Q: The target is L-asparaginase 1: MMVDSLEMTDEDRELIVHQCNNADEDKIVITHGTDTMSETAAILAKKVKGKTVVLTGAMIPIKFGSSDGLFNLGSALAFAQTLPPGVYVAMNGRYFNALNVRKNKQTGMFEEIN

The starting antibody Fv, numbered sequentially along each chain, is: VH: EVQLQESGPSLVKPSQTLSLTCSVTGDSVRDRIWSWIRKFPGNKLEYMGYIYKTGSKYYHPSLKSRISITRDTSKNQHYLQLSSVTTEDTATYYCANYTFDYWGEGTLVTVSA VL: DIVLTQSPATLSVTPGDSVSLSCRASQSVNEHLHWYQQKSHESPRLLIKYADELMSGIPSRFSGSGSGTDFTLSINSVETEDFGMYFCQQSHGSPITFGGGTKLEIK

Predicted starting complex, target first:
Amino acid sequence: MMVDSLEMTDEDRELIVHQCNNADEDKIVITHGTDTMSETAAILAKKVKGKTVVLTGAMIPIKFGSSDGLFNLGSALAFAQTLPPGVYVAMNGRYFNALNVRKNKQTGMFEEIN
Amino acid sequence: EVQLQESGPSLVKPSQTLSLTCSVTGDSVRDRIWSWIRKFPGNKLEYMGYIYKTGSKYYHPSLKSRISITRDTSKNQHYLQLSSVTTEDTATYYCANYTFDYWGEGTLVTVSA
Amino acid sequence: DIVLTQSPATLSVTPGDSVSLSCRASQSVNEHLHWYQQKSHESPRLLIKYADELMSGIPSRFSGSGSGTDFTLSINSVETEDFGMYFCQQSHGSPITFGGGTKLEIK
Repeated sequence: MMVDSLEMTDEDRELIVHQCNNADEDKIVITHGTDTMSETAAILAKKVKGKTVVLTGAMIPIKFGSSDGLFNLGSALAFAQTLPPGVYVAMNGRYFNALNVRKNKQTGMFEEIN
Repeated sequence: EVQLQESGPSLVKPSQTLSLTCSVTGDSVRDRIWSWIRKFPGNKLEYMGYIYKTGSKYYHPSLKSRISITRDTSKNQHYLQLSSVTTEDTATYYCANYTFDYWGEGTLVTVSA
Repeated sequence: DIVLTQSPATLSVTPGDSVSLSCRASQSVNEHLHWYQQKSHESPRLLIKYADELMSGIPSRFSGSGSGTDFTLSINSVETEDFGMYFCQQSHGSPITFGGGTKLEIK
């Protein structure tokens, strides 16, 4: 499912949790808007167990031609295949633990909190 | 404050379609995930399904061939239709949000010849 | 479907008693177990989400515990307003399911 992350609610995140827990797959990639991606990641880390979940998105929408979205999706799929069970954010060739990541508002880049 | 109110006929004949309306106040219907639940005589509760913000739907597998959940964002309402009803569909019908922290008052629908 | 079995079916108590209501799941639901109260002629009211998270506005005499398959709703010193039906509900598996309920009634 695809929803603008600024419109994402806790009710929506509960549905995502339910979908993750009921998927047959144990390796899951979620495409998500970048502004609240770390909030969704943190909730999933607490409420989804026994699965590798990787959230990713695009800083440059696909419609502008030079989108990072396909690169991020490709790296997220690779991380999902190799990372141990847990929830992660994958952006720009890096991955972050879901409980130690934020979007820096000044740079627009994802970084570790600590 | 979010408030929900069910409305519709209290008596429906077998083989007809049960149609109910949930009117929402205090929030926009487009902003939440809306569910229908029914309570049979004997206190058995059954989750019937939901409609998501995009219009996507989930239906309980046992109802999938007979159920339709829809909404009208301009009227701030969502709807339940259950076709080909039998006496076994007699229940109190509730609308609620997905996380069940808001419930309507419930409406008893009796299916009888 | 995940079956939730509540026991006892009926619990008769005097106001001031402390009680525990049981909910058992046919398979693990992790912590995704929620508790509701329904009084006569009223809609259900969410008391506790995720086994032990008390909802805002619910008196502190209510508490929940458990994980996996065995869950308990506790009421410390029952008040007259607490009599009614109590249901558990799981949101881990699909479809979402409810227990058969426990009736809390005055002795």

A: Every structure and every gain, loss or tie described here is a computational estimate, not a measurement.

Q: What does VH I33->L + VH Y50->F + VL H92->D do?

A: Predicted affinity falls. VH L33 and F50 keep their predecessors' contacts, but VL D92 no longer rests against target N21. VH Y98 also loses its hold on target E11, so even conservative substitutions may unsettle their neighbors.

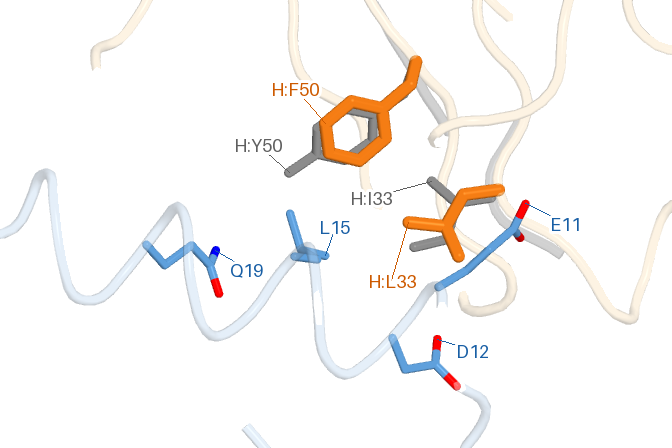
VH I33->L + VH Y50->F beside target E11, D12, L15 and Q19, with old side chains gray, new ones orange and target residues blue. Dashes in these pictures mark polar contacts in a single prediction; some don't hold up in repeat predictions, and the text doesn't count them.

Q: And VH K53->R + VL Y50->H + VL S91->T?

A: This design is predicted to bind more weakly than the parent. VH R53 keeps the salt bridge to target D12 but not the snug fit. VL H50 still hydrogen-bonds to target E14, yet its smaller ring stops lying against E14 and K47. Lost packing may be the cost.

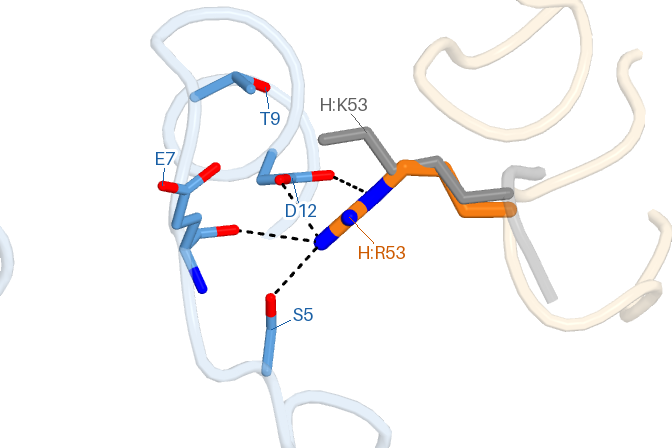
VH K53->R near target E7, T9 and D12.

Q: What about VH I33->D + VH Y52->I + VL I96->L?

A: Predicted affinity falls sharply, and no reliable pose emerges. In the parent, VH I33 touches target E11 and L15, and VH Y52 hydrogen-bonds to target D12. Aspartate plausibly repels E11, while isoleucine's side chain cannot hydrogen-bond.

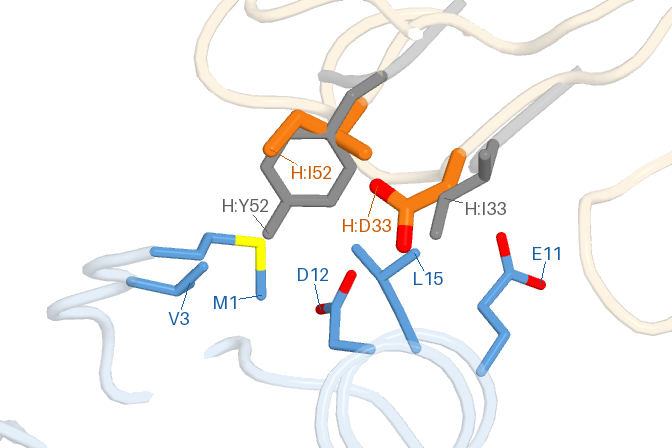
VH I33->D + VH Y52->I with target E11, D12 and L15.

Q: How does VH Y98->F + VL N30->D + VL G93->R fare?

A: It is predicted to bind more tightly and becomes the parent. VH F98 keeps the tyrosine's contacts and adds target H18. VL R93 reaches where glycine cannot, forming a salt bridge with target D24, while VL D30 still only grazes target K49. The new contacts probably help, though their shares are unknown.

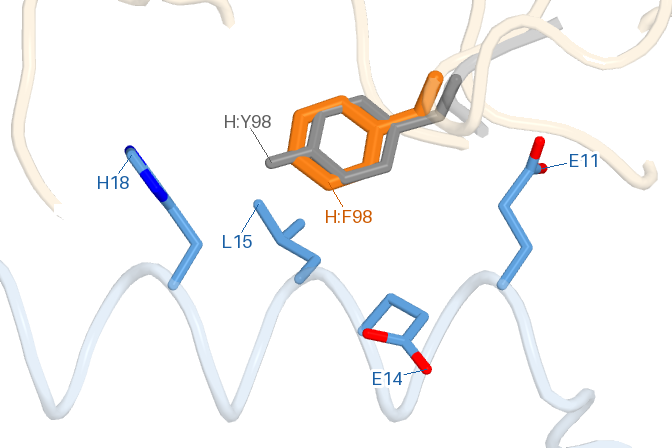
VH Y98->F among target E11, E14, L15 and H18.

Q: What follows from VH Y50->H + VH Y52->L + VH N97->S?

A: The design is predicted to bind worse. The parent's side chains hydrogen-bond to target Q19, D12 and E11, respectively, and the smaller replacements lose those bonds. A new salt bridge from VH R32 to target E11 apparently cannot compensate.

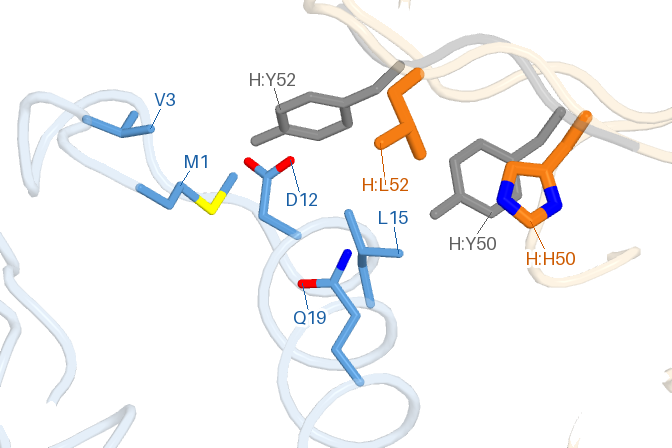
VH Y52->L + VH Y50->H near target D12, L15 and Q19.

Q: And VH Y50->W + VL E31->Q + VL S91->K?

A: Predicted affinity is about unchanged, so the parent stays. VH W50 still covers target L15 but drops the hydrogen bond to Q19. VL Q31 gives up a salt bridge to target K49, while VL K91 gains one to target E14. The changes may cancel.

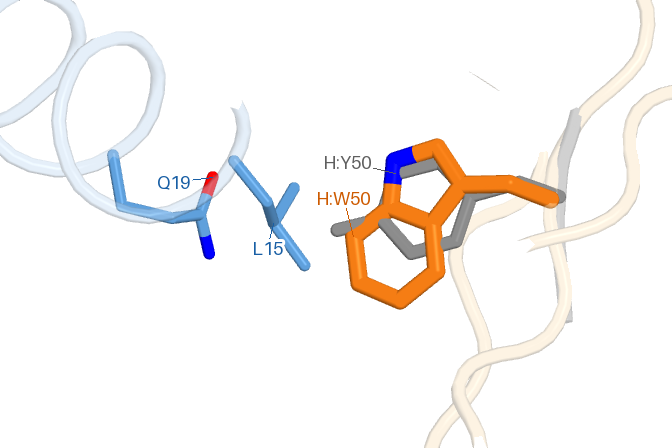
VH Y50->W beside target L15 and Q19.

Q: What happens with VH K53->Y + VL Y50->K + VL S94->Y?

A: It is predicted to bind far more weakly, with no dependable pose. The substitutions remove the charge that pairs with target D12, the ring lying on target E14 and K47, and the serine that hydrogen-bonds to target H18. Any of these could matter.

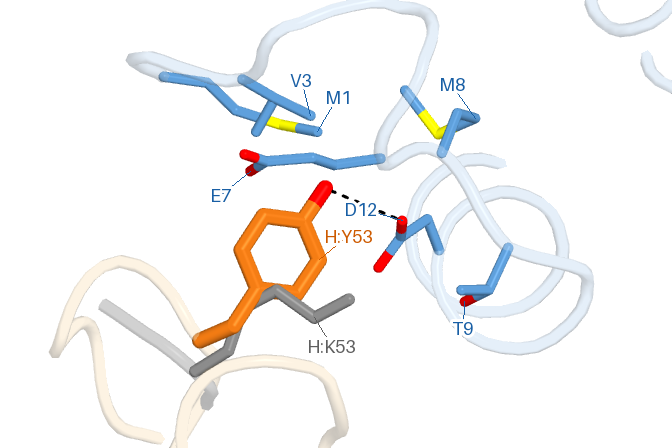
VH K53->Y near target E7, T9 and D12.

Q: What about VL D30->Y + VL E31->D + VL S94->Y?

A: Predicted affinity falls. VL Y30 settles against target K49, and the shorter VL D31 switches its salt bridge from target K49 to K47. VL Y94 hydrogen-bonds to target Q19 instead of H18, while VH Y50 loses Q19 and VL H32 loses target N21. The bulky VL Y94 may disrupt this polar network.

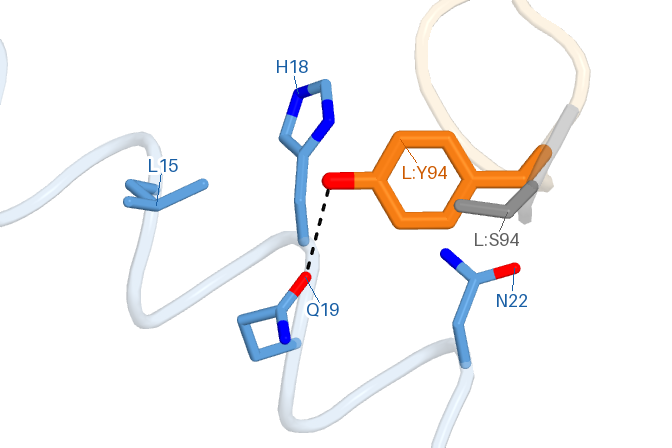
VL S94->Y with target H18, Q19 and N22.

Q: How does VH R32->E + VH I33->R + VL D30->Q do?

A: Predicted affinity drops steeply, and the pose becomes uncertain. VH E32 would put negative charge near target E11, and VH R33 would replace a compact hydrophobic contact on target E11 and L15 with a long, charged side chain. Both are plausible causes.

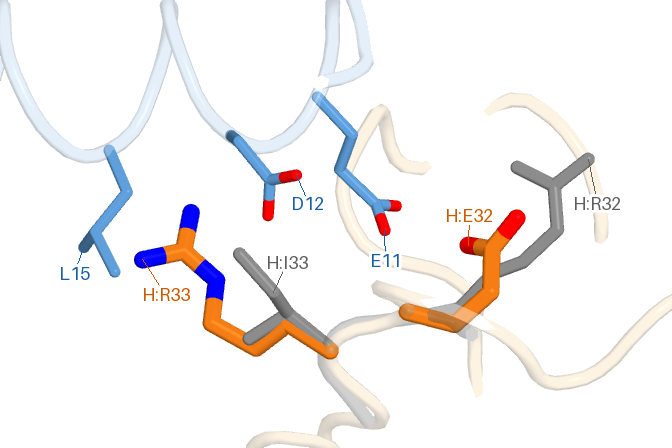
VH I33->R + VH R32->E, laid onto the parent's pose, near target E11, D12 and L15.

Q: And VH F100->G + VL H32->N + VL H92->F?

A: This design is predicted to bind better and is the new parent. VL N32 keeps the hydrogen bond to target N21 but releases target K47, and VL F92 leans on N21 as histidine does. VH position 100 has no lasting target contact either way. The gain may be indirect: framework residue VL K49 now forms a salt bridge with target E14, and VL I96 meets target H18.

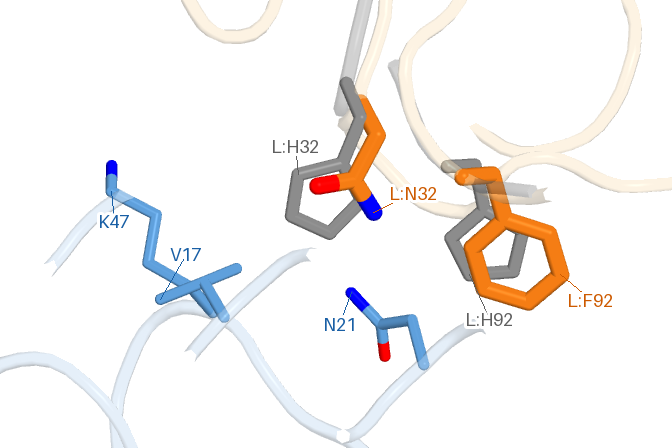
VL H32->N + VL H92->F near target V17, N21 and K47.

Q: What does VL D30->E + VL S91->L + VL R93->Y do?

A: It is predicted to bind much worse. VL E30 and L91 preserve the old contacts, but uncharged VL Y93 loses the salt bridge to target D24 and only brushes N22. Bridges from VL K49 to target E14 and VL E53 to target K47 also vanish, suggesting that charge pairing matters here.

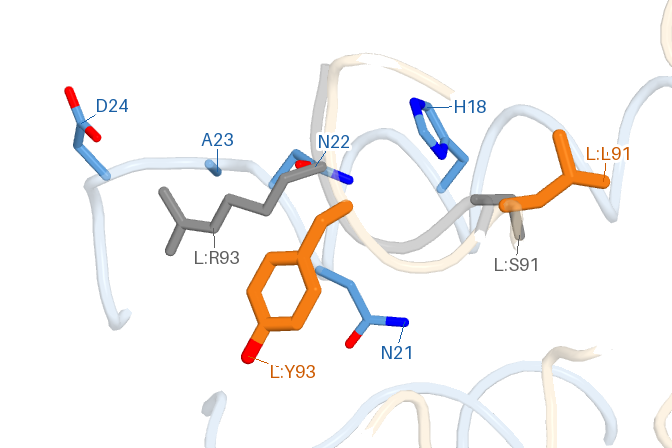
VL R93->Y + VL S91->L with target H18, N22 and D24.

Q: What about VH T54->Y + VL D30->P + VL N32->G?

A: Predicted affinity falls. VH Y54 gains contact with target V3, and VL P30 stays against target K49, but VL G32 has no side chain to bond with target N21. Salt bridges to target E14, D24 and K47 disappear too, perhaps because proline and glycine reshape the loop.

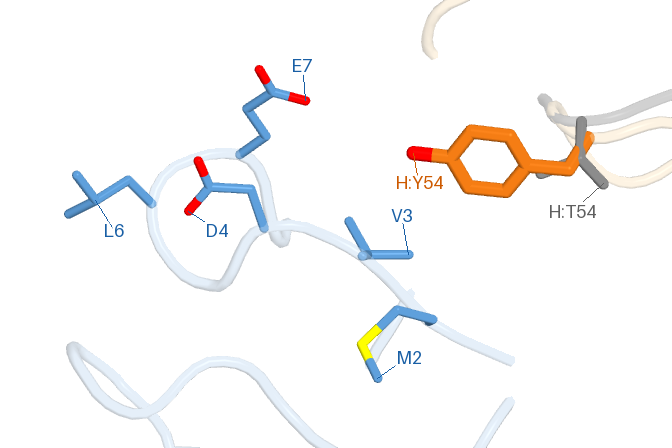
VH T54->Y near target M2, V3 and D4.

Q: And VH T99->P + VL R93->N + VL S94->G?

A: The design is predicted to bind far more weakly, and its pose shifts. VH P99 loses target E14, VL N93 loses the bridge to target D24, and VL G94 trades serine's bonds to target H18 and N22 for backbone bonding to H18. VH I33 also leaves target E11, so both ends of the interface seem loosened.

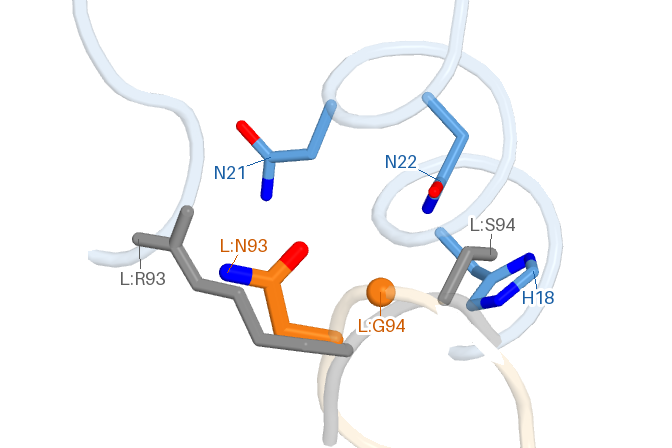
VL R93->N + VL S94->G near target H18, N21 and N22, with the parent laid onto the new pose.

Q: What comes of VL Y50->S + VL F92->M + VL R93->Y?

A: Predicted affinity falls a long way, leaving no trustworthy pose. Serine is probably too small to cover target E14 and K47 as VL Y50 does, the ring against target N21 is gone, and tyrosine lacks the charge to pair with target D24.

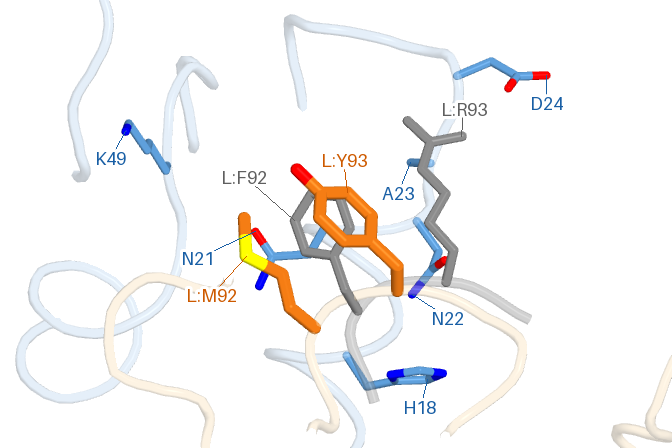
VL R93->Y + VL F92->M near target N21, N22 and D24.

Q: How does VH Y52->R + VL V29->I + VL I96->M fare?

A: Predicted affinity rises, and the substitutions are kept. VH R52 lies against target L15 and VL M96 against target H18, like their predecessors, while VL position 29 remains without a stable contact. VH Y50 even loses its bond to target Q19, so the contacts do not explain the gain.

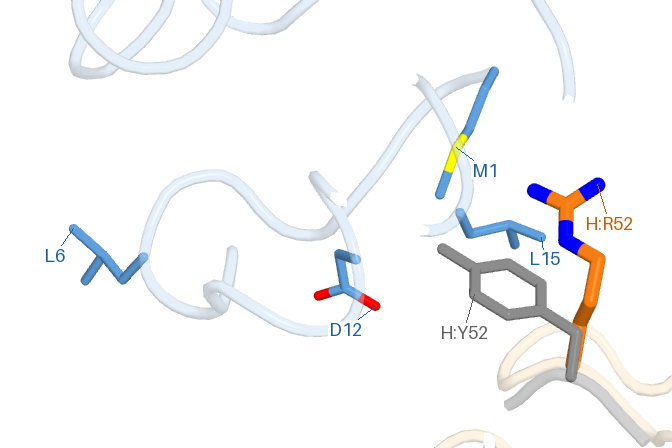
VH Y52->R near target D12 and L15.

Q: Which design is best overall?

A: That last one, predicted to bind far more tightly than the start, with a confidently modelled interface. It carries VH Y52->R + Y98->F + F100->G and VL V29->I + N30->D + H32->N + H92->F + G93->R + I96->M.

Its sequence is: VH: EVQLQESGPSLVKPSQTLSLTCSVTGDSVRDRIWSWIRKFPGNKLEYMGYIRKTGSKYYHPSLKSRISITRDTSKNQHYLQLSSVTTEDTATYYCANFTGDYWGEGTLVTVSA VL: DIVLTQSPATLSVTPGDSVSLSCRASQSIDENLHWYQQKSHESPRLLIKYADELMSGIPSRFSGSGSGTDFTLSINSVETEDFGMYFCQQSFRSPMTFGGGTKLEIK

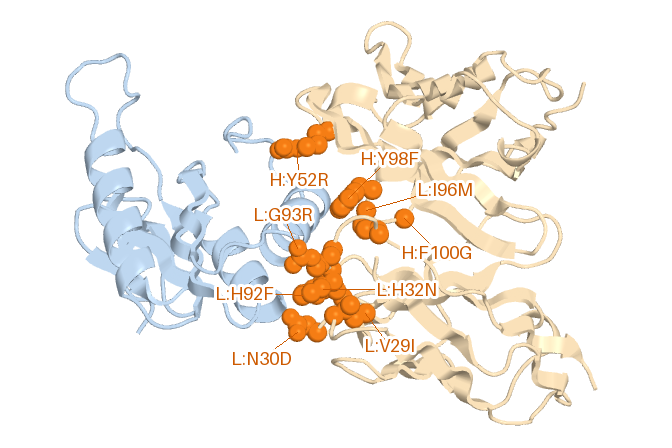
The whole final complex, with the target pale blue, the binder pale orange and side chains that differ from the start as orange spheres.

Q: What does this target want from a binder?

A: The predictions favor close packing along the target helix spanning E11 to N22, flanked by complementary charges. VH I33 and F98 supply hydrophobic contact around target E11 and L15, joined at L15 by VH Y50 and R52. VL Y50 offers a hydrogen-bonding ring to target E14, and VL F92 and M96 cover target N21 and H18. Small polar side chains suit VH N97, VL N32 and VL S94, which bond to target E11, N21 and H18, respectively. Positive VH K53, VL K49 and VL R93 pair with target D12, E14 and D24, and negative VL E53 pairs with target K47.

The predictions discourage charge at VH 33, shrinking VL Y50, replacing VH K53 or VL S94, and removing the positive charge of VL R93. Because substitutions always come in groups, these are patterns across designs, and no single position's effect is isolated.